Side-chain replacements in a minibinder for a Knr4/Smi1-like protein

A phenylalanine at the end of a helix, flanked by two glutamates, marks the binding site on this Knr4/Smi1-like domain-containing protein from Actinomycetes. Nearby are alanine, glycine and leucine residues of the same helix, and a loop bearing an arginine.

The target sequence is: MNAPLEQLTQLIPPPSEPRDKDWDNAERALGVQLPTDYKELIHTYGGSNWDDYLYVLEPGCPNDNYDLIEWEDQQTEALDGLWEFEKKPSELEDERTRVIPWATTDNGECLYWLIRPGQQPDDWTVMVNEARGDRWEHFPHTCTQFLASALTGNLRSTILSSRFPLPVHEFRQLHAM

The 70-residue minibinder starts as: MTPLESLAAWFVVMLNRGDSSKWDEDADYILRIFREHGIDLDEIERIVRENPRLNDPILIYVLKLVRERV

Predicted starting complex, target first:
């Protein structure tokens, strides 16, 4: 278990049943391998809501609104259109650079991996987009580092809600059981 | 897709599907984009109605909220 995920388990006890995923199938659908820390996060917590605000997406989530594969499928076309109307952040100027969404919020903010050409999945970092504006932030963190740091107050996004994190953390799984 | 079709696809992505109390904020954002770029609401509504990939019931409702603000 990586150190950020271990920290998360100390903040929120994990559900009793881990979630097994067919990662080969998910990775074929996306055309990339996914970061090891994300796979561990999903195995431990599944698609999940944190502090009644941040939604971690799960590949093949039974609730389609939180299915990472559905989100990624829609994002490529949508972002290409957006650049006709909003300025592209400098991190995305290279056409070989890709983003894949891994989390969203209850206010439409979206969290992505920033994927540079030739970068290994475990080195992917996080970008946050305002959605209802042209602001983007980049964090030199993996997704589990970002989540753990945000929940502990050690990292603060100027885009995400000022009410996040909550002083007493809340958690729920997103799939129907 | 055309630029307006791609923009409509972005609107589908950005909508708050879990909390309808946020739809007024969604409409305000969409109106700002339309005003900044001179986009015709009638054309977006037509695109959304006519393209099955973009014919999203929440977007259709939110575009009615935009029309009320025009």
């Amino acid at each position: 278990m990586n150190a950020p995920l271990e920290q998360l388990t100390q903040l929120i006890p994990p559900p009793s049943e881990p979630r097994d995923k067919d990662w080969d199938n998910a990775e074929r659908a996306l055309g990339v391998q996914l970061p090891t820390d994300y796979k561990e996060l999903i195995h431990t917590y599944g698609g999940s809501n944190w502090d009644d605000y941040l939604y971690v997406l799960e590949p093949g989530c039974p609730n389609d609104n939180y299915d990472l594969i559905e989100w990624e499928d829609q994002q490529t076309e949508a972002l290409d259109g957006l650049w006709e109307f909003e300025k592209k952040p400098s991190e995305l100027e290279d056409e070989r650079t890709r983003v894949i969404p891994w989390a969203t919020t209850d206010n439409g903010e979206c969290l992505y991996w920033l994927i540079r050409p030739g970068q290994q999945p475990d080195d992917w970092t996080v970008m946050v987009n305002e959605a209802r504006g042209d602001r983007w932030e980049h964090f030199p963190h993996t997704c589990t580092q970002f989540l753990a740091s945000a929940l502990t107050g050690n990292l603060r996004s100027t885009i995400l809600s000022s009410r996040f994190p909550l002083p007493v953390h809340e958690f729920r799984q997103l799939h129907a059981m | 897709m055309t630029p307006l079709e791609s923009l409509a696809a972005w609107f589908v992505v950005m909508l708050n599907r879990g909390d309808s109390s946020k739809w007024d904020e969604d409409a305000d954002y969409i109106l700002r984009i339309f005003r900044e770029h001179g986009i015709d609401l009638d054309e977006i509504e037509r695109i959304v109605r006519e393209n099955p990939r973009l014919n999203d019931p929440i977007l259709i409702y939110v575009l009615k909220l935009v029309r009320e603000r025009v």

All structures and binding outcomes here are computed, and none has been measured. Each step is compared with the working design, the best variant up to that point. Replacements are always in the binder.

Step 1 makes G18→R at a loop glycine with no steady target contact. With this replacement, the target is predicted to be held more tightly, so it enters the working design. The arginine lies against target N107 and R132 and hydrogen-bonds to the N107 backbone. These contacts probably outweigh the cost of approaching R132's positive charge.

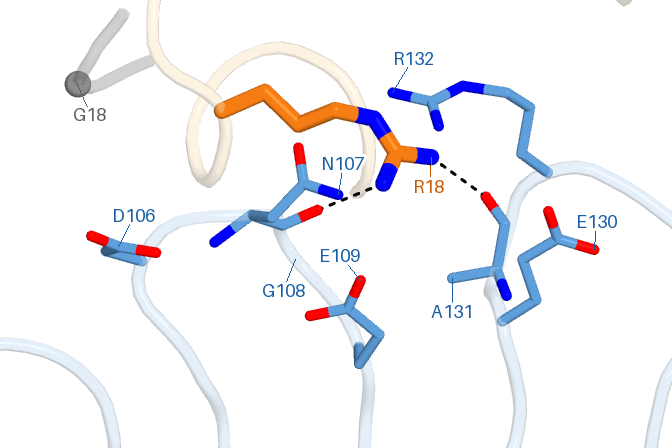
G18→R near target N107 and R132, with the old binder laid onto the new pose, the old residue gray, the new orange and the target blue. These views use one predicted model apiece and draw its polar contacts as dashes; the description keeps to bonds found in a majority of the models.

Step 2 tries W10→F in the first helix, where tryptophan rests on target A78, L82 and A131. The predicted effect on binding is strongly favorable, and the replacement stays. Phenylalanine still touches A78 and L82, while binder L7 and V13 gain contact with that same pair. The smaller ring may let the helix settle more snugly.

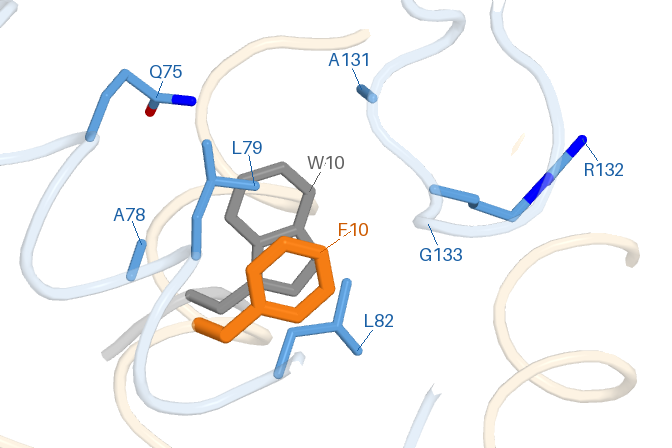
W10→F beside target A78, L82 and A131.

Step 3, F10→L, exchanges that ring on target A78 and L82 for a branched side chain. The replacement severely compromises predicted affinity, so F10 remains. Leucine reaches both residues, but binder R17 loses its contacts with target W71 and Q75. Phenylalanine seems to offer the best fit between too much bulk and too little.

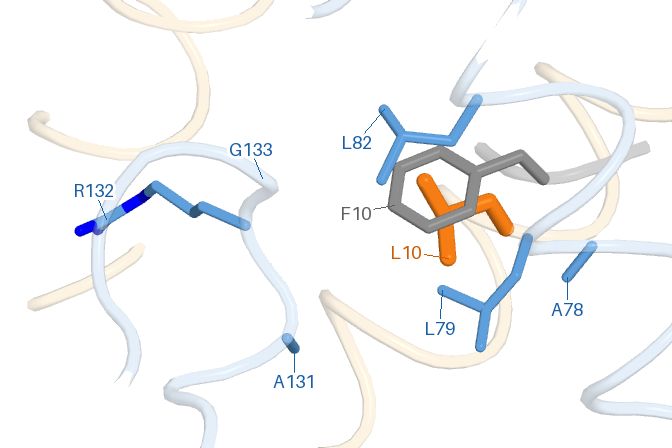
F10→L beside target A78 and L82.

Step 4 makes E36→W in the second helix, removing a glutamate close to the like-charged target E86. Should it be adopted, a much weaker hold is expected, so it is set aside. Tryptophan reaches target F85, but the binder shifts and its P3 and L4 lose that ring. The new contact apparently displaces more useful ones.

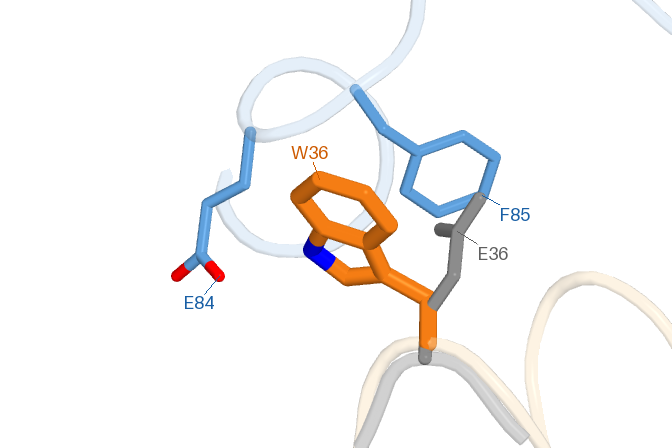
E36→W near target E84 and F85, with the old binder laid onto the new pose.

Step 5 tries D26→T, where the second helix forms a salt bridge with target R132. The computed verdict is strongly unfavorable, and D26 stays. Threonine makes no steady target contact, probably because a short, neutral side chain cannot stand in for the charge pair.

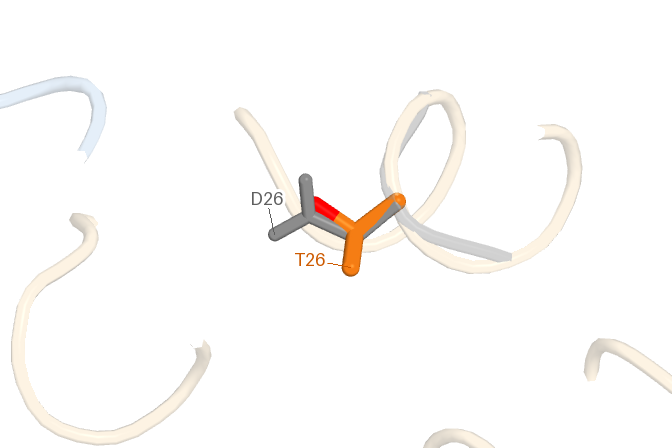
D26→T, with the old binder laid onto the new pose and no target residue near enough to draw.

Step 6 combines F10→M/Y29→V. F10 sits on target A78 and L82, and Y29, in the second helix, lies against target R132 and D134. The pair sharply lowers predicted affinity and is dropped. Modelling finds no reliable bound arrangement. Losing both rings may leave both helices poorly supported, though neither replacement can be blamed alone.

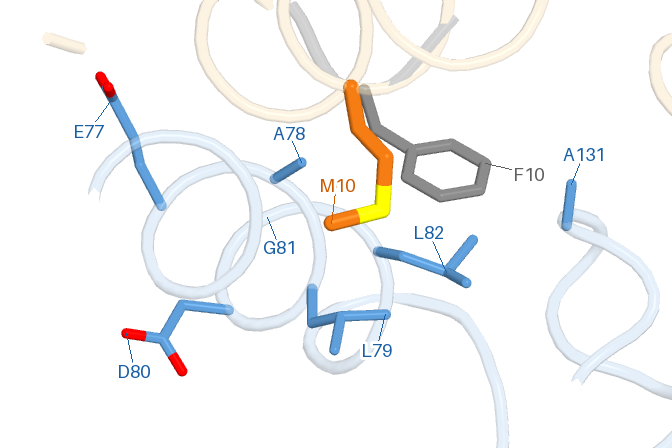
F10→M near target A78 and L82, with the variant laid onto the earlier pose.

Step 7, D26→E/Y29→D, alters the salt bridge to target R132 and the ring against target R132 and D134. With both in place, the target is predicted to be held far more weakly, and neither is kept. The binder's placement becomes uncertain. One possibility is that the new aspartate repels target D134, but the two effects cannot be separated.

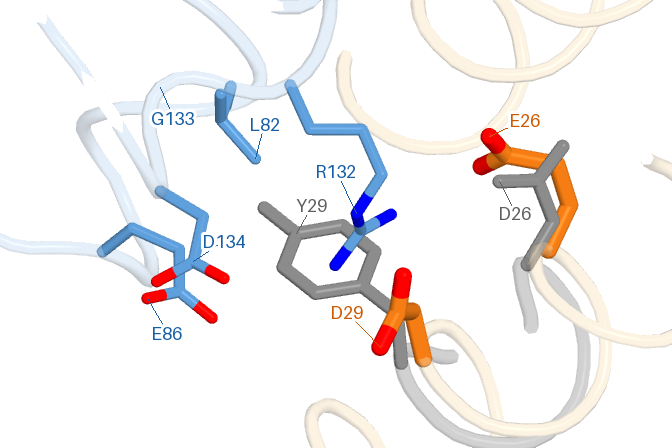
D26→E/Y29→D near target E86, R132 and D134.

Step 8 makes F10→L/E25→S, changing the ring on target A78 and L82 and a second-helix glutamate that forms a salt bridge with target R132. The prediction is strongly unfavorable, and the working design stands. Serine hydrogen-bonds to R132 and leucine retains the ring's partners, but binder L7 leaves target L82. Since leucine fares badly alone, it could account for the loss.

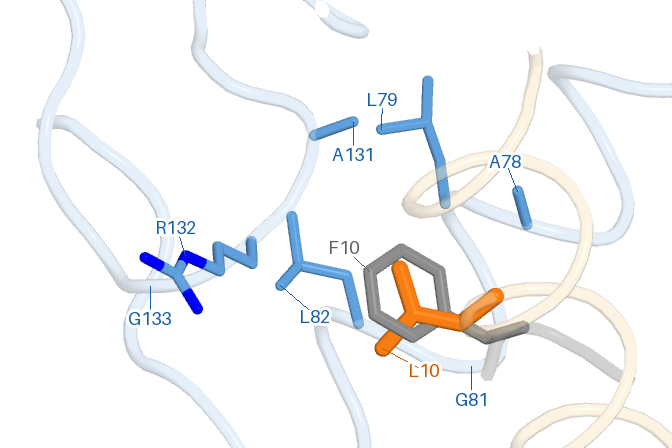
F10→L beside target A78, G81 and L82.

Step 9 tries F10→I/I39→L, at the ring on target A78 and L82 and a loop residue touching target F85. The pair greatly reduces modelled affinity and is discarded. Both keep their partners, and I10 adds target G81, yet binder L4, L7 and V13 lose contacts. This suggests a poorly seated first helix, without isolating either replacement.

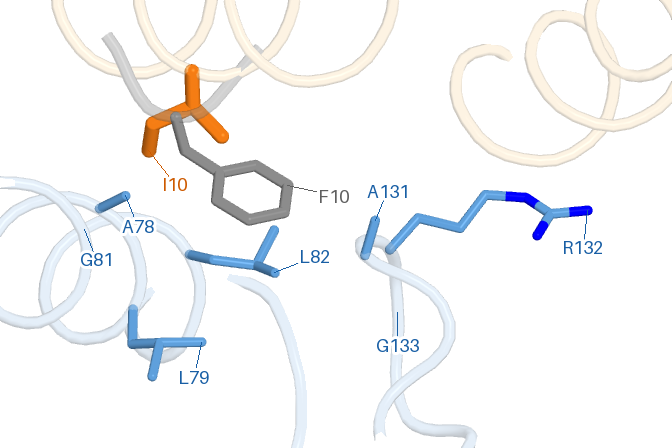
F10→I beside target A78, G81 and L82.

Step 10, L4→W, enlarges a first-helix leucine that touches target F85. Should it be adopted, the target is expected to be held more weakly, so L4 remains. Tryptophan still meets F85, but binder L7 loses target L82, and binder R17 trades target W71 and Q75 for N107. The extra bulk may nudge the helix out of position.

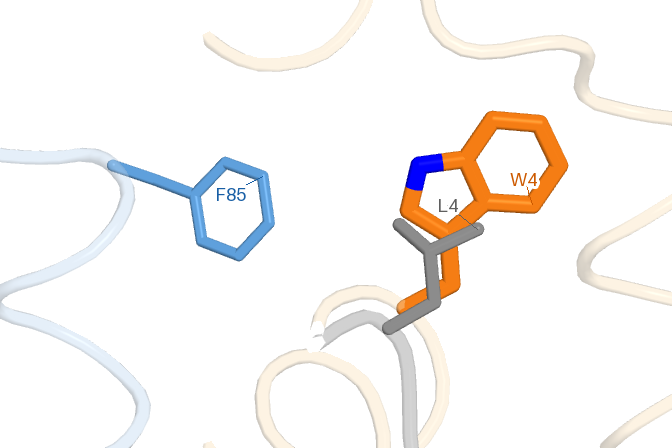
L4→W beside target F85.

Step 11 makes L4→R/V13→A, at first-helix residues resting on target F85 and A78 respectively. The computed call is strongly unfavorable, and both are left behind. Each new side chain only grazes its partner. Adding charge at one position and trimming the other probably weakens the nonpolar face, in unknown proportions.

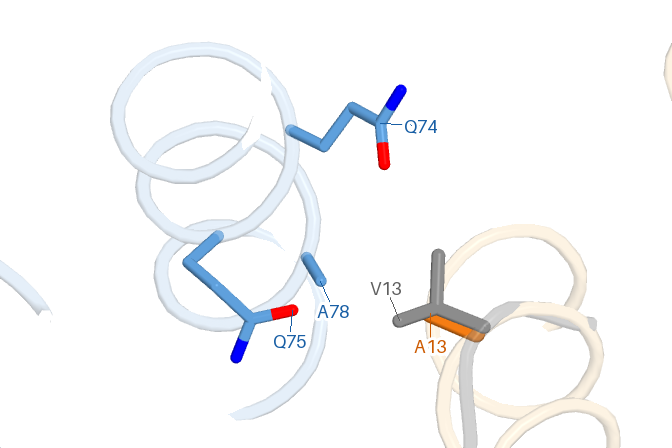
V13→A near target Q74, Q75 and A78.

Step 12 tries Y29→Q on the ring lying against target R132 and D134. The replacement cuts predicted affinity sharply, and tyrosine stays. Glutamine touches R132 and hydrogen-bonds to its backbone, but binder R32 loses a salt bridge to target D134. A hydrogen bond seems a poor trade for a broad aromatic surface here.

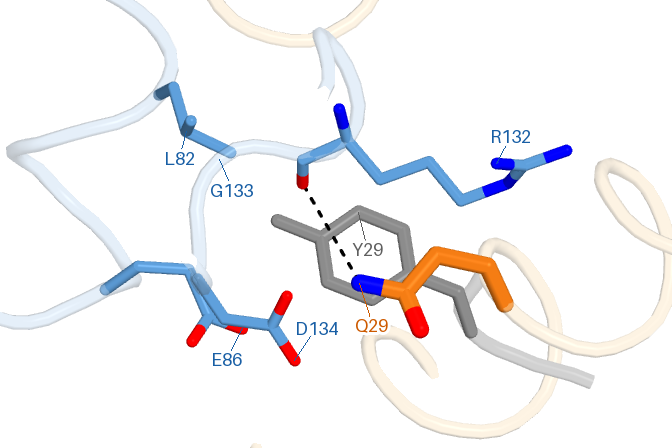
Y29→Q near target E86, R132 and D134.

Step 13 combines P3→F/R17→M at opposite ends of the first helix. P3 touches target F85, while R17 lies on target W71 and hydrogen-bonds to Q74, Q75 and, backbone to backbone, G108. With this pair, a far weaker hold is predicted, so it is rejected. No dependable pose emerges. Methionine cannot supply arginine's side-chain hydrogen bonds, which may matter, though the proline change could also contribute.

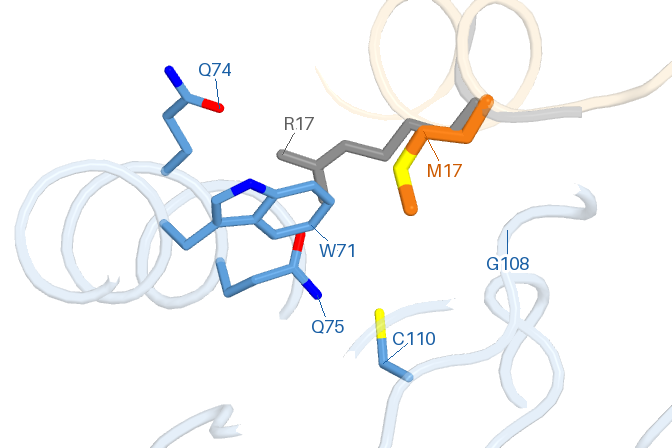
R17→M near target W71, Q74, Q75 and G108.

Step 14, D26→A, trims the aspartate paired with target R132 to a methyl group. The predicted effect is strongly unfavorable, and aspartate is retained. The binder can no longer be placed with confidence, suggesting that the salt bridge helps fix its orientation.

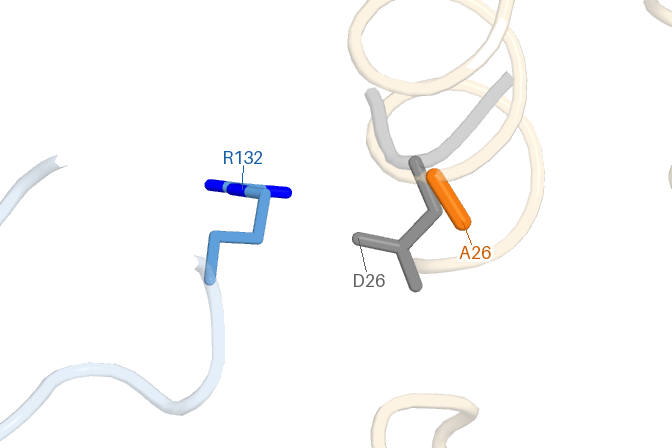
D26→A near target R132, with the variant laid onto the earlier pose.

Step 15 makes S6→R at a first-helix serine that only brushes target G81. The replacement boosts predicted affinity and joins the working design. Arginine forms a salt bridge with target E84, its length and charge probably engaging a partner beyond serine's reach.

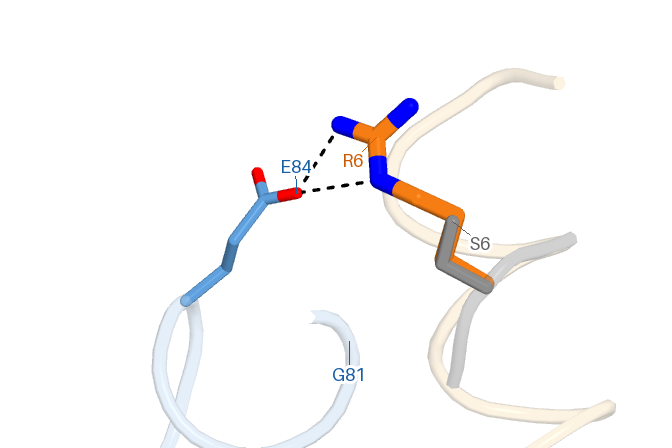
S6→R beside target G81 and E84.

Step 16 tries D19→P/H37→N. The backbone of loop residue D19 hydrogen-bonds to target N107, while H37, in the second helix, touches target F85 and hydrogen-bonds to its backbone. With both adopted, a tighter hold is expected, and they are carried forward. Asparagine preserves histidine's contacts, and proline merely grazes target D106. Binder R18 and K22 gain hydrogen bonds to the target's A131 backbone and N107 respectively. Proline may favor a useful loop shape, but neither replacement is tested alone.

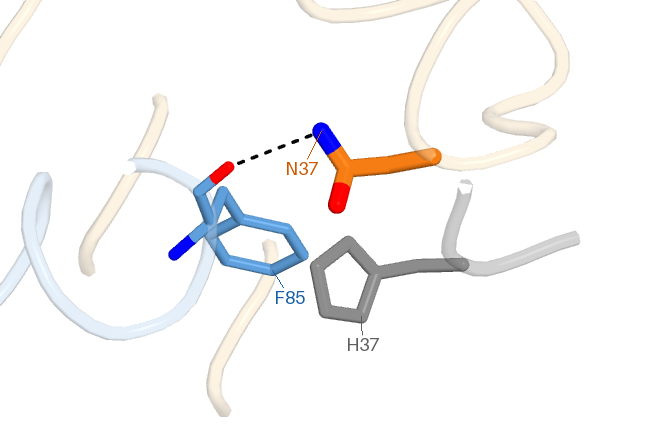
H37→N beside target F85.

Step 17, D26→Q, puts a neutral amide in place of the aspartate bridging to target R132. The computed verdict is strongly unfavorable, so D26 stays. Glutamine scarcely reaches target A131 and R132. Binder E25 picks up a salt bridge to R132, but apparently cannot compensate.

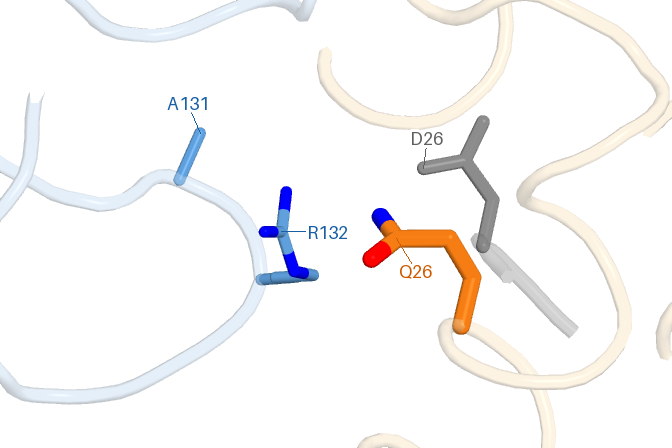
D26→Q near target A131 and R132.

The best design overall carries S6→R/W10→F/G18→R/D19→P/H37→N. It is predicted to bind far better than the starting design, and its interface is modelled with confidence.

Its sequence is: MTPLERLAAFFVVMLNRRPSSKWDEDADYILRIFRENGIDLDEIERIVRENPRLNDPILIYVLKLVRERV

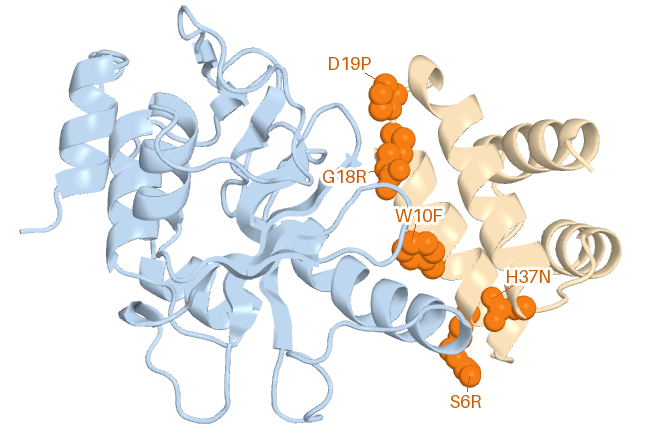
The whole final complex, with the target pale blue, the binder pale orange and side chains that differ from the start as orange spheres.

The predictions favor a closely fitted nonpolar face against target A78, L82 and F85. On the binder, that means phenylalanine at position 10 in preference to tryptophan or leucine, supported by P3, L4, L7, V13 and I39. At target R132, they favor aspartate at binder position 26 for the salt bridge and tyrosine at 29 for its broad ring.

Around these patches, the favored design uses arginines: binder R6 reaches target E84, R17 meets target W71, Q74 and Q75, and R18 engages the target loops at G108 and A131. Binder P19 and N37 are favored as a pair. The predictions argue against crowding target F85 with tryptophan at binder position 4 or 36, neutralizing position 26, or giving up the rings at 10 and 29, even when the replacement offers a new contact of its own.